User: A tyrosine sits in a loop just past a helix in my target, Helicobacter holo-[acyl-carrier-protein] synthase. What does this surface want from a nanobody?

Target: MEIGVDIVSIFRIKKILDKHADAFLKKFLSLEEIALTKYNPQTIAGFWAAKEACSKALGVGIGKHLSFLDIQLTKNHNNAPLITLINNKMEYFEIKNLKVSITHETEFAIAVVIAQ

Starting nanobody: EVQLVESGGGLVQPGRSLTLSCAASGFTFSLTLMGWYRQAPGKQRELVALIIVGLTRYADSVKGRFTISRDNAKNSIYLQMNSLRPEDTALYYCAKVNIGYDKPLSSSVDYWGQGTQVTVSS

This is the structural model for those sequences.
């Protein structure tokens, strides 16, 4: 069981979105994930933090072995975040289960990921 | 009630162009993931193009020839089809796309239009 944590400035996300929204979002979110965010900067910051936390929980960074688009976020019916790996990465990293919690405090999004 | 009404289909010669339109009503259009799908005779319905706001994704078979666009003031999406080929012959559907809670995350069509026929033949 491994754990990763990350914190992301919502204000910094807002500034990026004001200048380069489409190019920025396409780098780390699928169109389906973008739809889930509804372009809300708070939600986008949470998704970024979750994907960064996931990379830390797996013991790698975003790079050669794990891209942002290998990590998929969705929400259940209670609007709670769910996380998984696609493109055969669950098998590659030998992960059976991923759990995520995302919270927001003032100007920051914080995410914790547990890999088992 | 969600309604999607396609128009602009027809019979055209190879190499020519068509523009399809889809007028939408009954939902909040501006941030909704929308798409064009097509179904050739005897084939499964397949994705052609997706759009949300200004971001697009295309099937490999239409990249560089087709362009999806949207006009929020008219609650409409469009498909500009250039350099049409006989294999583009299909019934074209406008779609309101919903995000499924599957793992992996999937997109599924919430509502379909009735379709507009495009026939490309000599």
């Amino acid at each position: 069981m491994e754990i990763g944590v990350d914190i992301v400035s919502i204000f910094r996300i807002k500034k990026i979105l004001d200048k380069h929204a489409d190019a920025f979002l396409k780098k780390f979110l699928s169109l389906e994930e973008i739809a889930l965010t509804k372009y809300n900067p708070q939600t986008i910051a949470g998704f970024w933090a979750a994907k960064e936390a996931c990379s830390k929980a797996l013991g790698v960074g975003i790079g050669k072995h794990l891209s942002f688009l290998d990590i998929q976020l969705t929400k259940n019916h209670n609007n709670a975040p769910l996380i998984t790996l696609i493109n055969n990465k669950m098998e590659y990293f030998e992960i059976k289960n991923l759990k995520v919690s995302i919270t927001h405090e003032t100007e920051f999004a914080i995410a914790v990921v547990i890999a088992q | 009630e969600v309604q999607l009404v396609e128009s602009g289909g027809g019979l055209v010669q190879p190499g020519r162009s068509l523009t399809l339109s889809c007028a939408a009503s009954g939902f909040t259009f501006s941030l909704t993931l929308m798409g064009w799908y097509r179904q050739a005779p005897g084939k499964q319905r397949e994705l052609v193009a997706l759009i949300i706001v200004g971001l697009t994704r295309y099937a490999d078979s239409v990249k560089g020839r087709f362009t999806i666009s949207r006009d929020n003031a008219k609650n409409s999406i469009y498909l500009q089809m250039n350099s049409l080929r006989p294999e583009d012959t299909a019934l074209y559907y406008c779609a309101k796309v919903n995000i499924g809670y599957d793992k992996p995350l999937s997109s599924s069509v919430d509502y379909w239009g009735q379709g507009t026929q495009v026939t490309v033949s000599s």

Advisor: Every structure and effect here comes from a structure prediction model, with no binding measured. Numbering runs sequentially along each chain, without an antibody scheme.

User: Is affinity enhanced with alanine in place of the binder's Leu55, phenylalanine in place of Tyr101 and proline in place of Leu105?

Advisor: No, predicted affinity is diminished. Position 55 lies in binding loop CDR2, the others in CDR3. Neither this design nor the start docks reliably, so contacts cannot explain the difference.

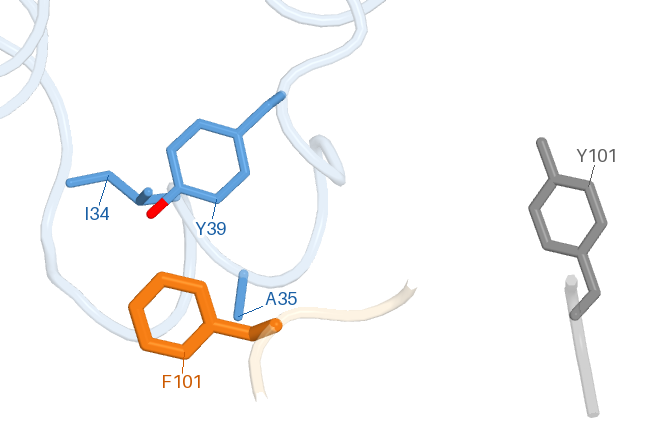
Phenylalanine (orange) in place of Tyr101 (gray, overlaid), with target Ile34, Ala35 and Tyr39 (blue). Throughout, dashed lines are the polar contacts of just the one model drawn; the description keeps to bonds found in a majority of the models.

User: True or false: with aspartate in place of Gly100, phenylalanine in place of Tyr101 and proline in place of Leu105, the nanobody binds less well than the start.

Advisor: True, as modelled. Removing glycine and adding proline could restrict CDR3, but the pose remains uncertain.

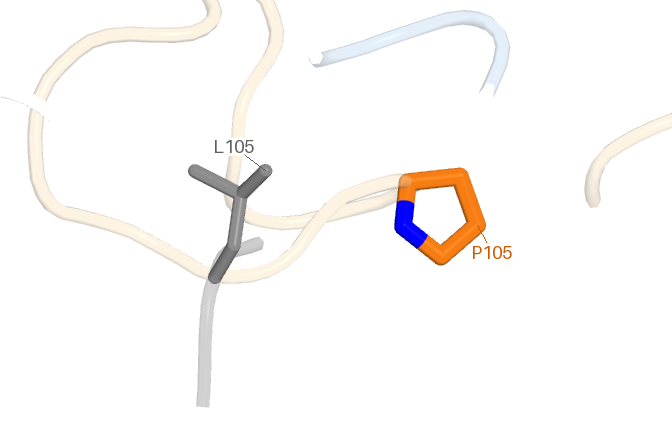
Proline in place of Leu105, overlaid, with no target residue close enough to draw.

User: Any binding benefit from asparagine in place of Tyr101 alone?

Advisor: None, it's a predicted liability. CDR3 trades a broad aromatic ring for a small amide, though what either touches is unclear.

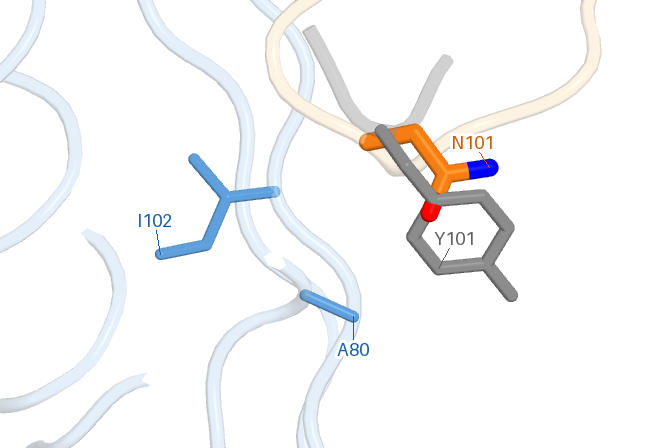
Asparagine in place of Tyr101, overlaid, with target Ala80 and Ile102.

User: Is binding lost with phenylalanine in place of Val53 and asparagine in place of Ile99?

Advisor: Yes, computed binding declines. CDR2 gains bulk and CDR3 gains polarity, with no dependable pose to show which matters.

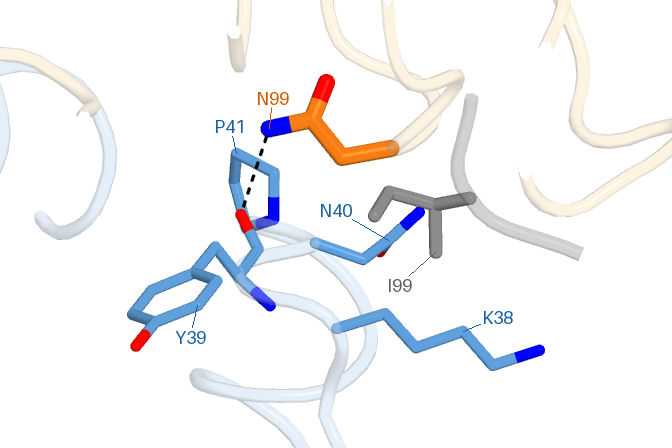
Asparagine in place of Ile99, overlaid, with target Lys38, Tyr39, Asn40 and Pro41.

User: Verdict on proline in place of Tyr101, valine in place of Lys103 and histidine in place of Leu105?

Advisor: Detrimental, by prediction. The reshaped CDR3 still leaves the nanobody without a settled position.

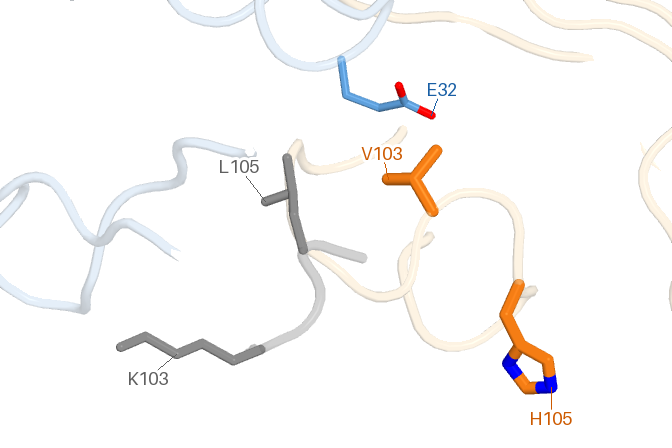
Histidine in place of Leu105 and valine in place of Lys103, overlaid, with target Glu32.

User: Does affinity improve with serine in place of Leu33, phenylalanine in place of Arg57 and tryptophan in place of Ile99?

Advisor: No, expected affinity falls. All three binding loops change and docking stays unresolved. The start remains the best design so far.

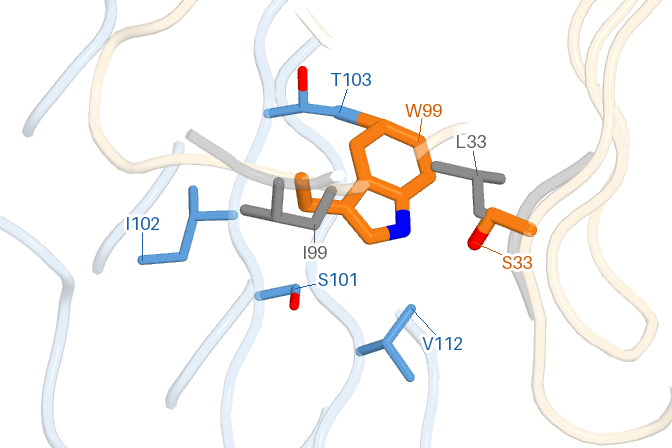
Tryptophan in place of Ile99 and serine in place of Leu33, overlaid, with target Ser101, Ile102, Thr103 and Val112.

User: True or false: binding weakens with asparagine in place of Gly100, glutamine in place of Tyr101 and threonine in place of Pro104.

Advisor: True, predicted binding is weaker. This more polar CDR3 offers no trustworthy contacts to interpret.

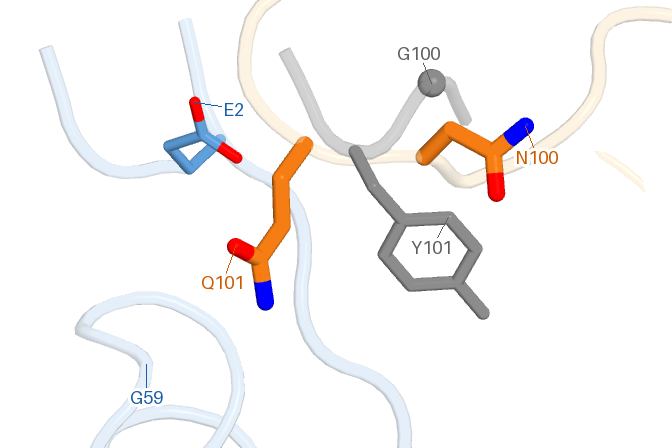
Glutamine in place of Tyr101 and asparagine in place of Gly100, overlaid, with target Glu2 and Gly59.

User: Any benefit from asparagines in place of the binder's Leu31 and Val53?

Advisor: Yes, a large predicted benefit. A defined pose appears, with Asn31 in CDR1 and Asn53 in CDR2 against the target's loop tyrosine, Tyr39. Asn53 also hydrogen-bonds to it. Amides plausibly suit a partly exposed tyrosine because they can lie against its ring while remaining hydrated. The substitutions arrive together, so neither gets sole credit, and both carry forward.

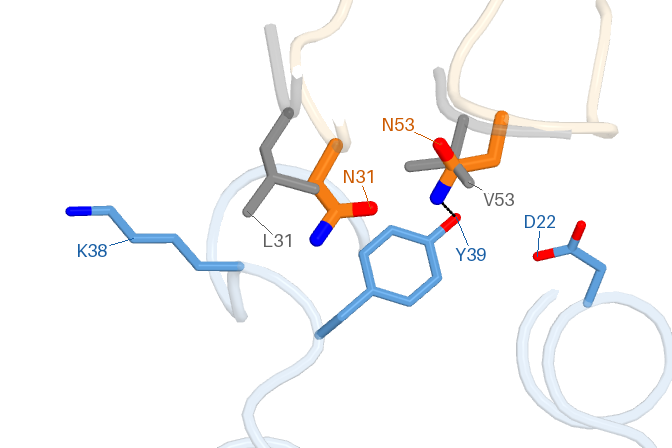
Asparagines in place of Val53 and Leu31, with target Asp22, Lys38 and Tyr39.

User: Is binding lost with proline in place of Ile99?

Advisor: No, the model predicts a gain. Isoleucine rests against target Glu32 and Leu36; proline keeps both and adds Ala35 on that helix. Binder Gly100 also gains a backbone hydrogen bond with target Lys75. Proline's ring may hold CDR3 in a shape that fits here. It joins the best design so far.

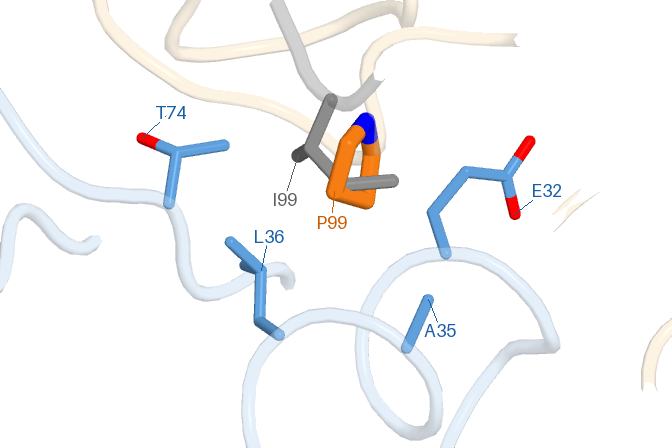
Proline in place of Ile99, with target Glu32, Ala35, Leu36 and Thr74.

User: Verdict on leucine in place of Asn31, methionine in place of Ile52 and tyrosine in place of Arg57?

Advisor: Strongly detrimental in the prediction. Beforehand, Asn31 meets target Tyr39, Ile52 nestles among target Leu31, Ile34, Ala35 and Tyr39, and Arg57 forms a salt bridge with target Glu32. Afterward, no reliable pose remains. Tyrosine cannot replace arginine's charge, but any of the three substitutions could be responsible.

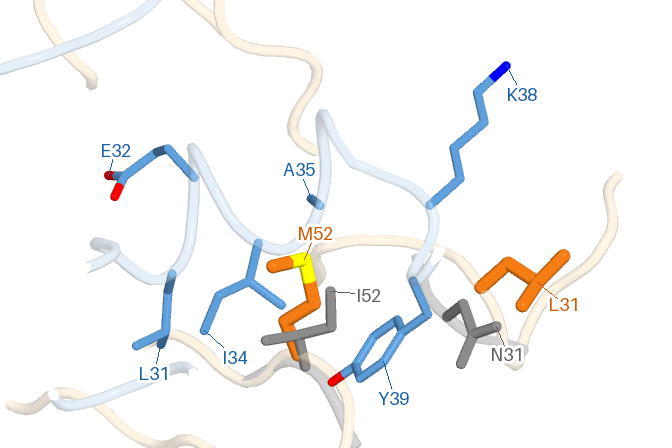
Methionine in place of Ile52 and leucine in place of Asn31, laid onto the earlier pose, with target Leu31, Ile34, Ala35 and Tyr39.

User: Does lysine in place of Pro99 enhance affinity over the best design so far?

Advisor: No, modelled affinity is greatly diminished. Proline's contacts with target Glu32, Ala35 and Leu36 vanish, and lysine finds no lasting partner, even in the glutamate. This spot seems to prefer compact nonpolar packing to a long, charged chain.

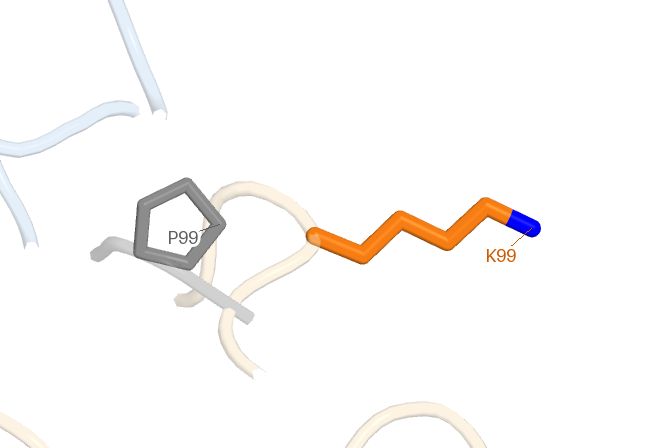
Lysine in place of Pro99, overlaid, with no target residue near enough to draw.

User: True or false: with proline in place of Ile52, the nanobody no longer binds as well.

Advisor: True, by a wide predicted margin. Isoleucine covers the target's largely hydrophobic patch of Leu31, Ile34, Ala35 and Tyr39, whereas with proline the docking becomes uncertain. Proline probably fills that space poorly, and may also distort the CDR2 backbone.

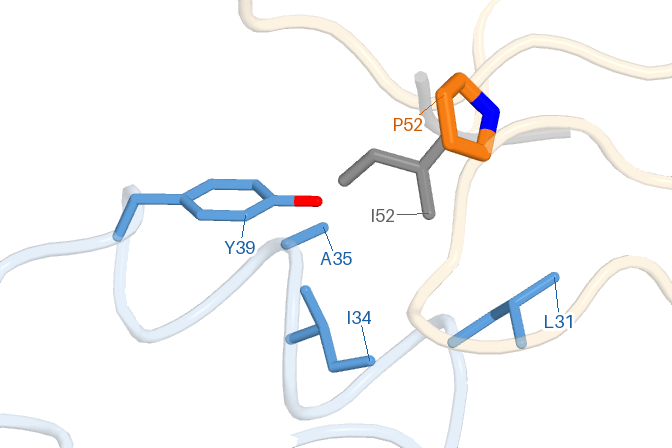
Proline in place of Ile52, laid onto the earlier pose, with target Leu31, Ile34, Ala35 and Tyr39.

User: Any benefit from tyrosine in place of Leu55 and asparagine in place of Gly100?

Advisor: None, the pair is a major computed liability. Leu55 lies against target Asp22, Lys26 and Leu31. Tyrosine keeps the latter two, reaches Ile34 and hydrogen-bonds to Asp22's backbone, which looks harmless. However, Asn100 only grazes target Thr74 and Lys75, losing glycine's backbone hydrogen bond, and binder Leu33 leaves target Glu32. CDR3 may need glycine's flexibility, though this design cannot isolate that.

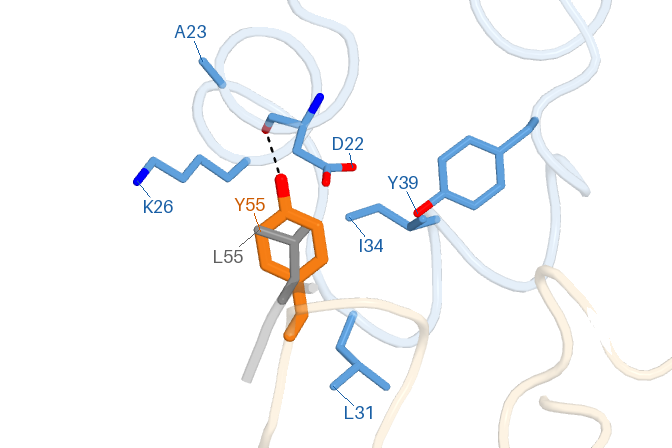
Tyrosine in place of Leu55, with target Asp22, Lys26, Leu31 and Ile34.

User: Is binding lost with tyrosine in place of Ile51 and valine in place of Ile52?

Advisor: Yes, predicted binding declines sharply. The shorter valine retains only target Leu31, giving up Ile34, Ala35 and Tyr39. Binder Leu33 again leaves target Glu32, and new CDR3 contacts with target Gln72, Thr74 and Ile86 apparently cannot compensate. An underfilled patch is a likely cause. Position 51 has no stable target contact either way, but tyrosine's bulk could disturb CDR2.

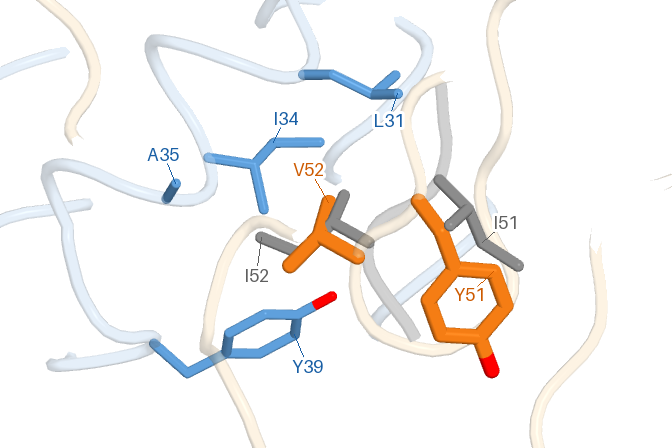
Valine in place of Ile52 and tyrosine in place of Ile51, with target Leu31, Ile34, Ala35 and Tyr39.

User: Verdict on isoleucine in place of Asn53, serine in place of Thr56 and histidine in place of Pro104?

Advisor: Very detrimental, as computed. Ile53 still touches target Tyr39 but without the hydrogen bond, and binder Asn31 loses that tyrosine. Position 56 skims target Leu31 as before, while His104 gives up proline's faint contacts with target Thr74 and Thr84. A nonpolar residue at 53 may unsettle the arrangement around Tyr39, though the other substitutions could contribute.

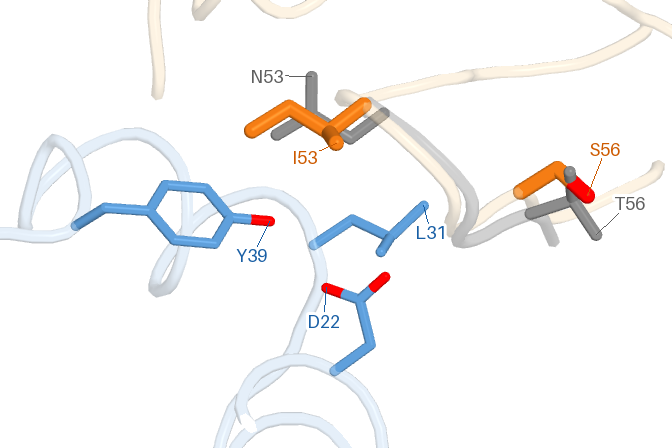
Isoleucine in place of Asn53 and serine in place of Thr56, with target Asp22, Leu31 and Tyr39.

User: Does arginine in place of Ser107 enhance affinity?

Advisor: No, expected affinity is diminished. This CDR3 serine brushes target Glu32, yet arginine makes no persistent contact despite its complementary charge. Binder Tyr101 also loses target Lys75. Arginine may be too long to pair with the glutamate from here.

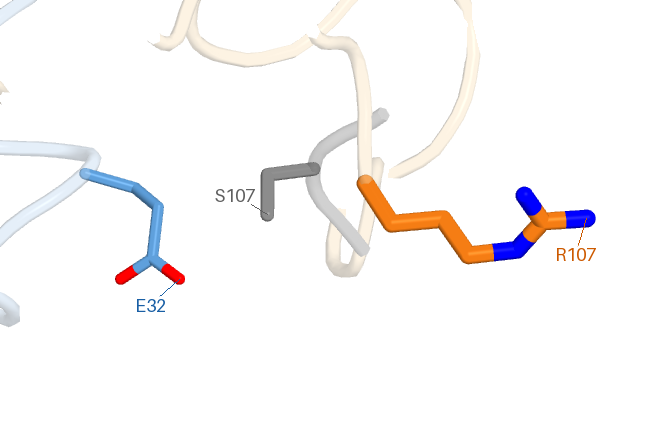
Arginine in place of Ser107, with target Glu32.

User: True or false: with glutamate in place of Asn53, asparagine in place of Leu105 and histidine in place of Ser107, binding falls below the best design so far.

Advisor: False; it is predicted to bind better, and all three carry forward. His107 presses against target Glu32 and hydrogen-bonds to it, suggesting a better reach than serine's or arginine's. Glu53 stays against target Tyr39 without the hydrogen bond. Position 105 remains peripheral, shifting from target Gln72 and Thr74 to Ser30, Glu32 and Gln72.

Elsewhere, binder Asp102 gains a backbone hydrogen bond to target Thr74 and contact with Leu82, and binder Pro104 meets target Gln72. Binder Leu33 loses target Glu32, and Gly100 loses its bond to target Lys75, so neither contact appears essential. No single substitution can be credited.

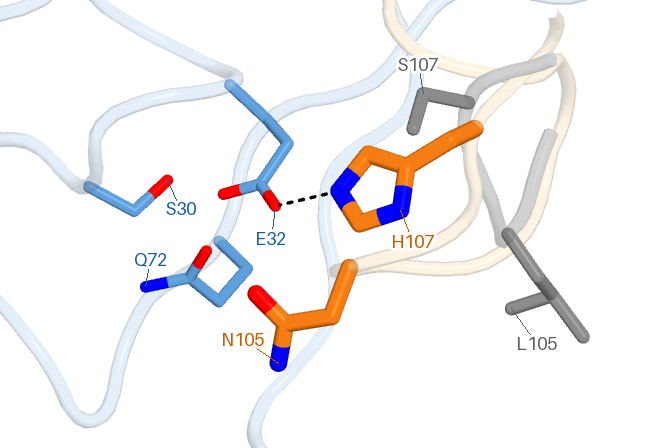
Asparagine in place of Leu105 and histidine in place of Ser107, overlaid, with target Ser30, Glu32 and Gln72.

User: Which design ranks highest overall?

Advisor: That one, which differs from the start by Asn31, Glu53, Pro99, Asn105 and His107. Its predicted binding is far better than the start's, and its interface is confidently modelled.

Final nanobody: EVQLVESGGGLVQPGRSLTLSCAASGFTFSNTLMGWYRQAPGKQRELVALIIEGLTRYADSVKGRFTISRDNAKNSIYLQMNSLRPEDTALYYCAKVNPGYDKPNSHSVDYWGQGTQVTVSS

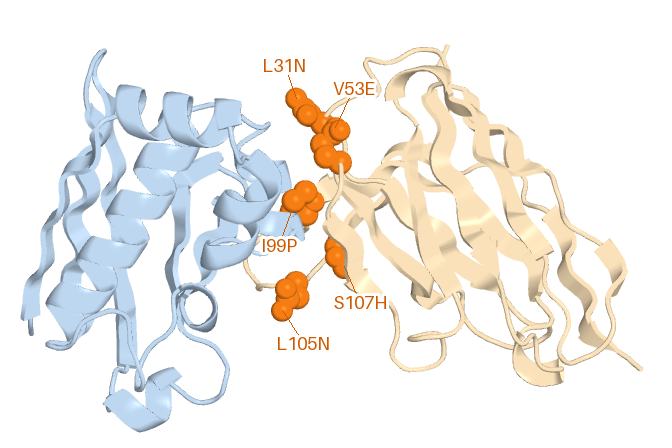
The whole complex, with the target pale blue, the binder pale orange and side chains that differ from the start as orange spheres.

User: So what does this target want from a binder?

Advisor: The predictions favor nonpolar side chains on the target's helical face: binder Ile52 filling the hydrophobic patch, Leu55 and Leu33 alongside, and compact Pro99 against target Ala35 and Leu36. Around target Tyr39, they favor designs with polar residues, asparagine at binder position 31 and asparagine or glutamate at 53. Target Glu32 takes a salt bridge from Arg57 and a hydrogen bond from His107. Binder Gly54 and Asp102 add backbone hydrogen bonds, while Pro104 lies on the target's strands.

The clearest things to avoid in the binder are proline at 52, lysine at 99 and arginine at 107, each unfavorable alone. Designs that shorten Ile52, put hydrophobic residues at 31 or 53, or replace Arg57, Gly100 or Pro104 also fare poorly in the predictions, though that evidence comes from combined substitutions.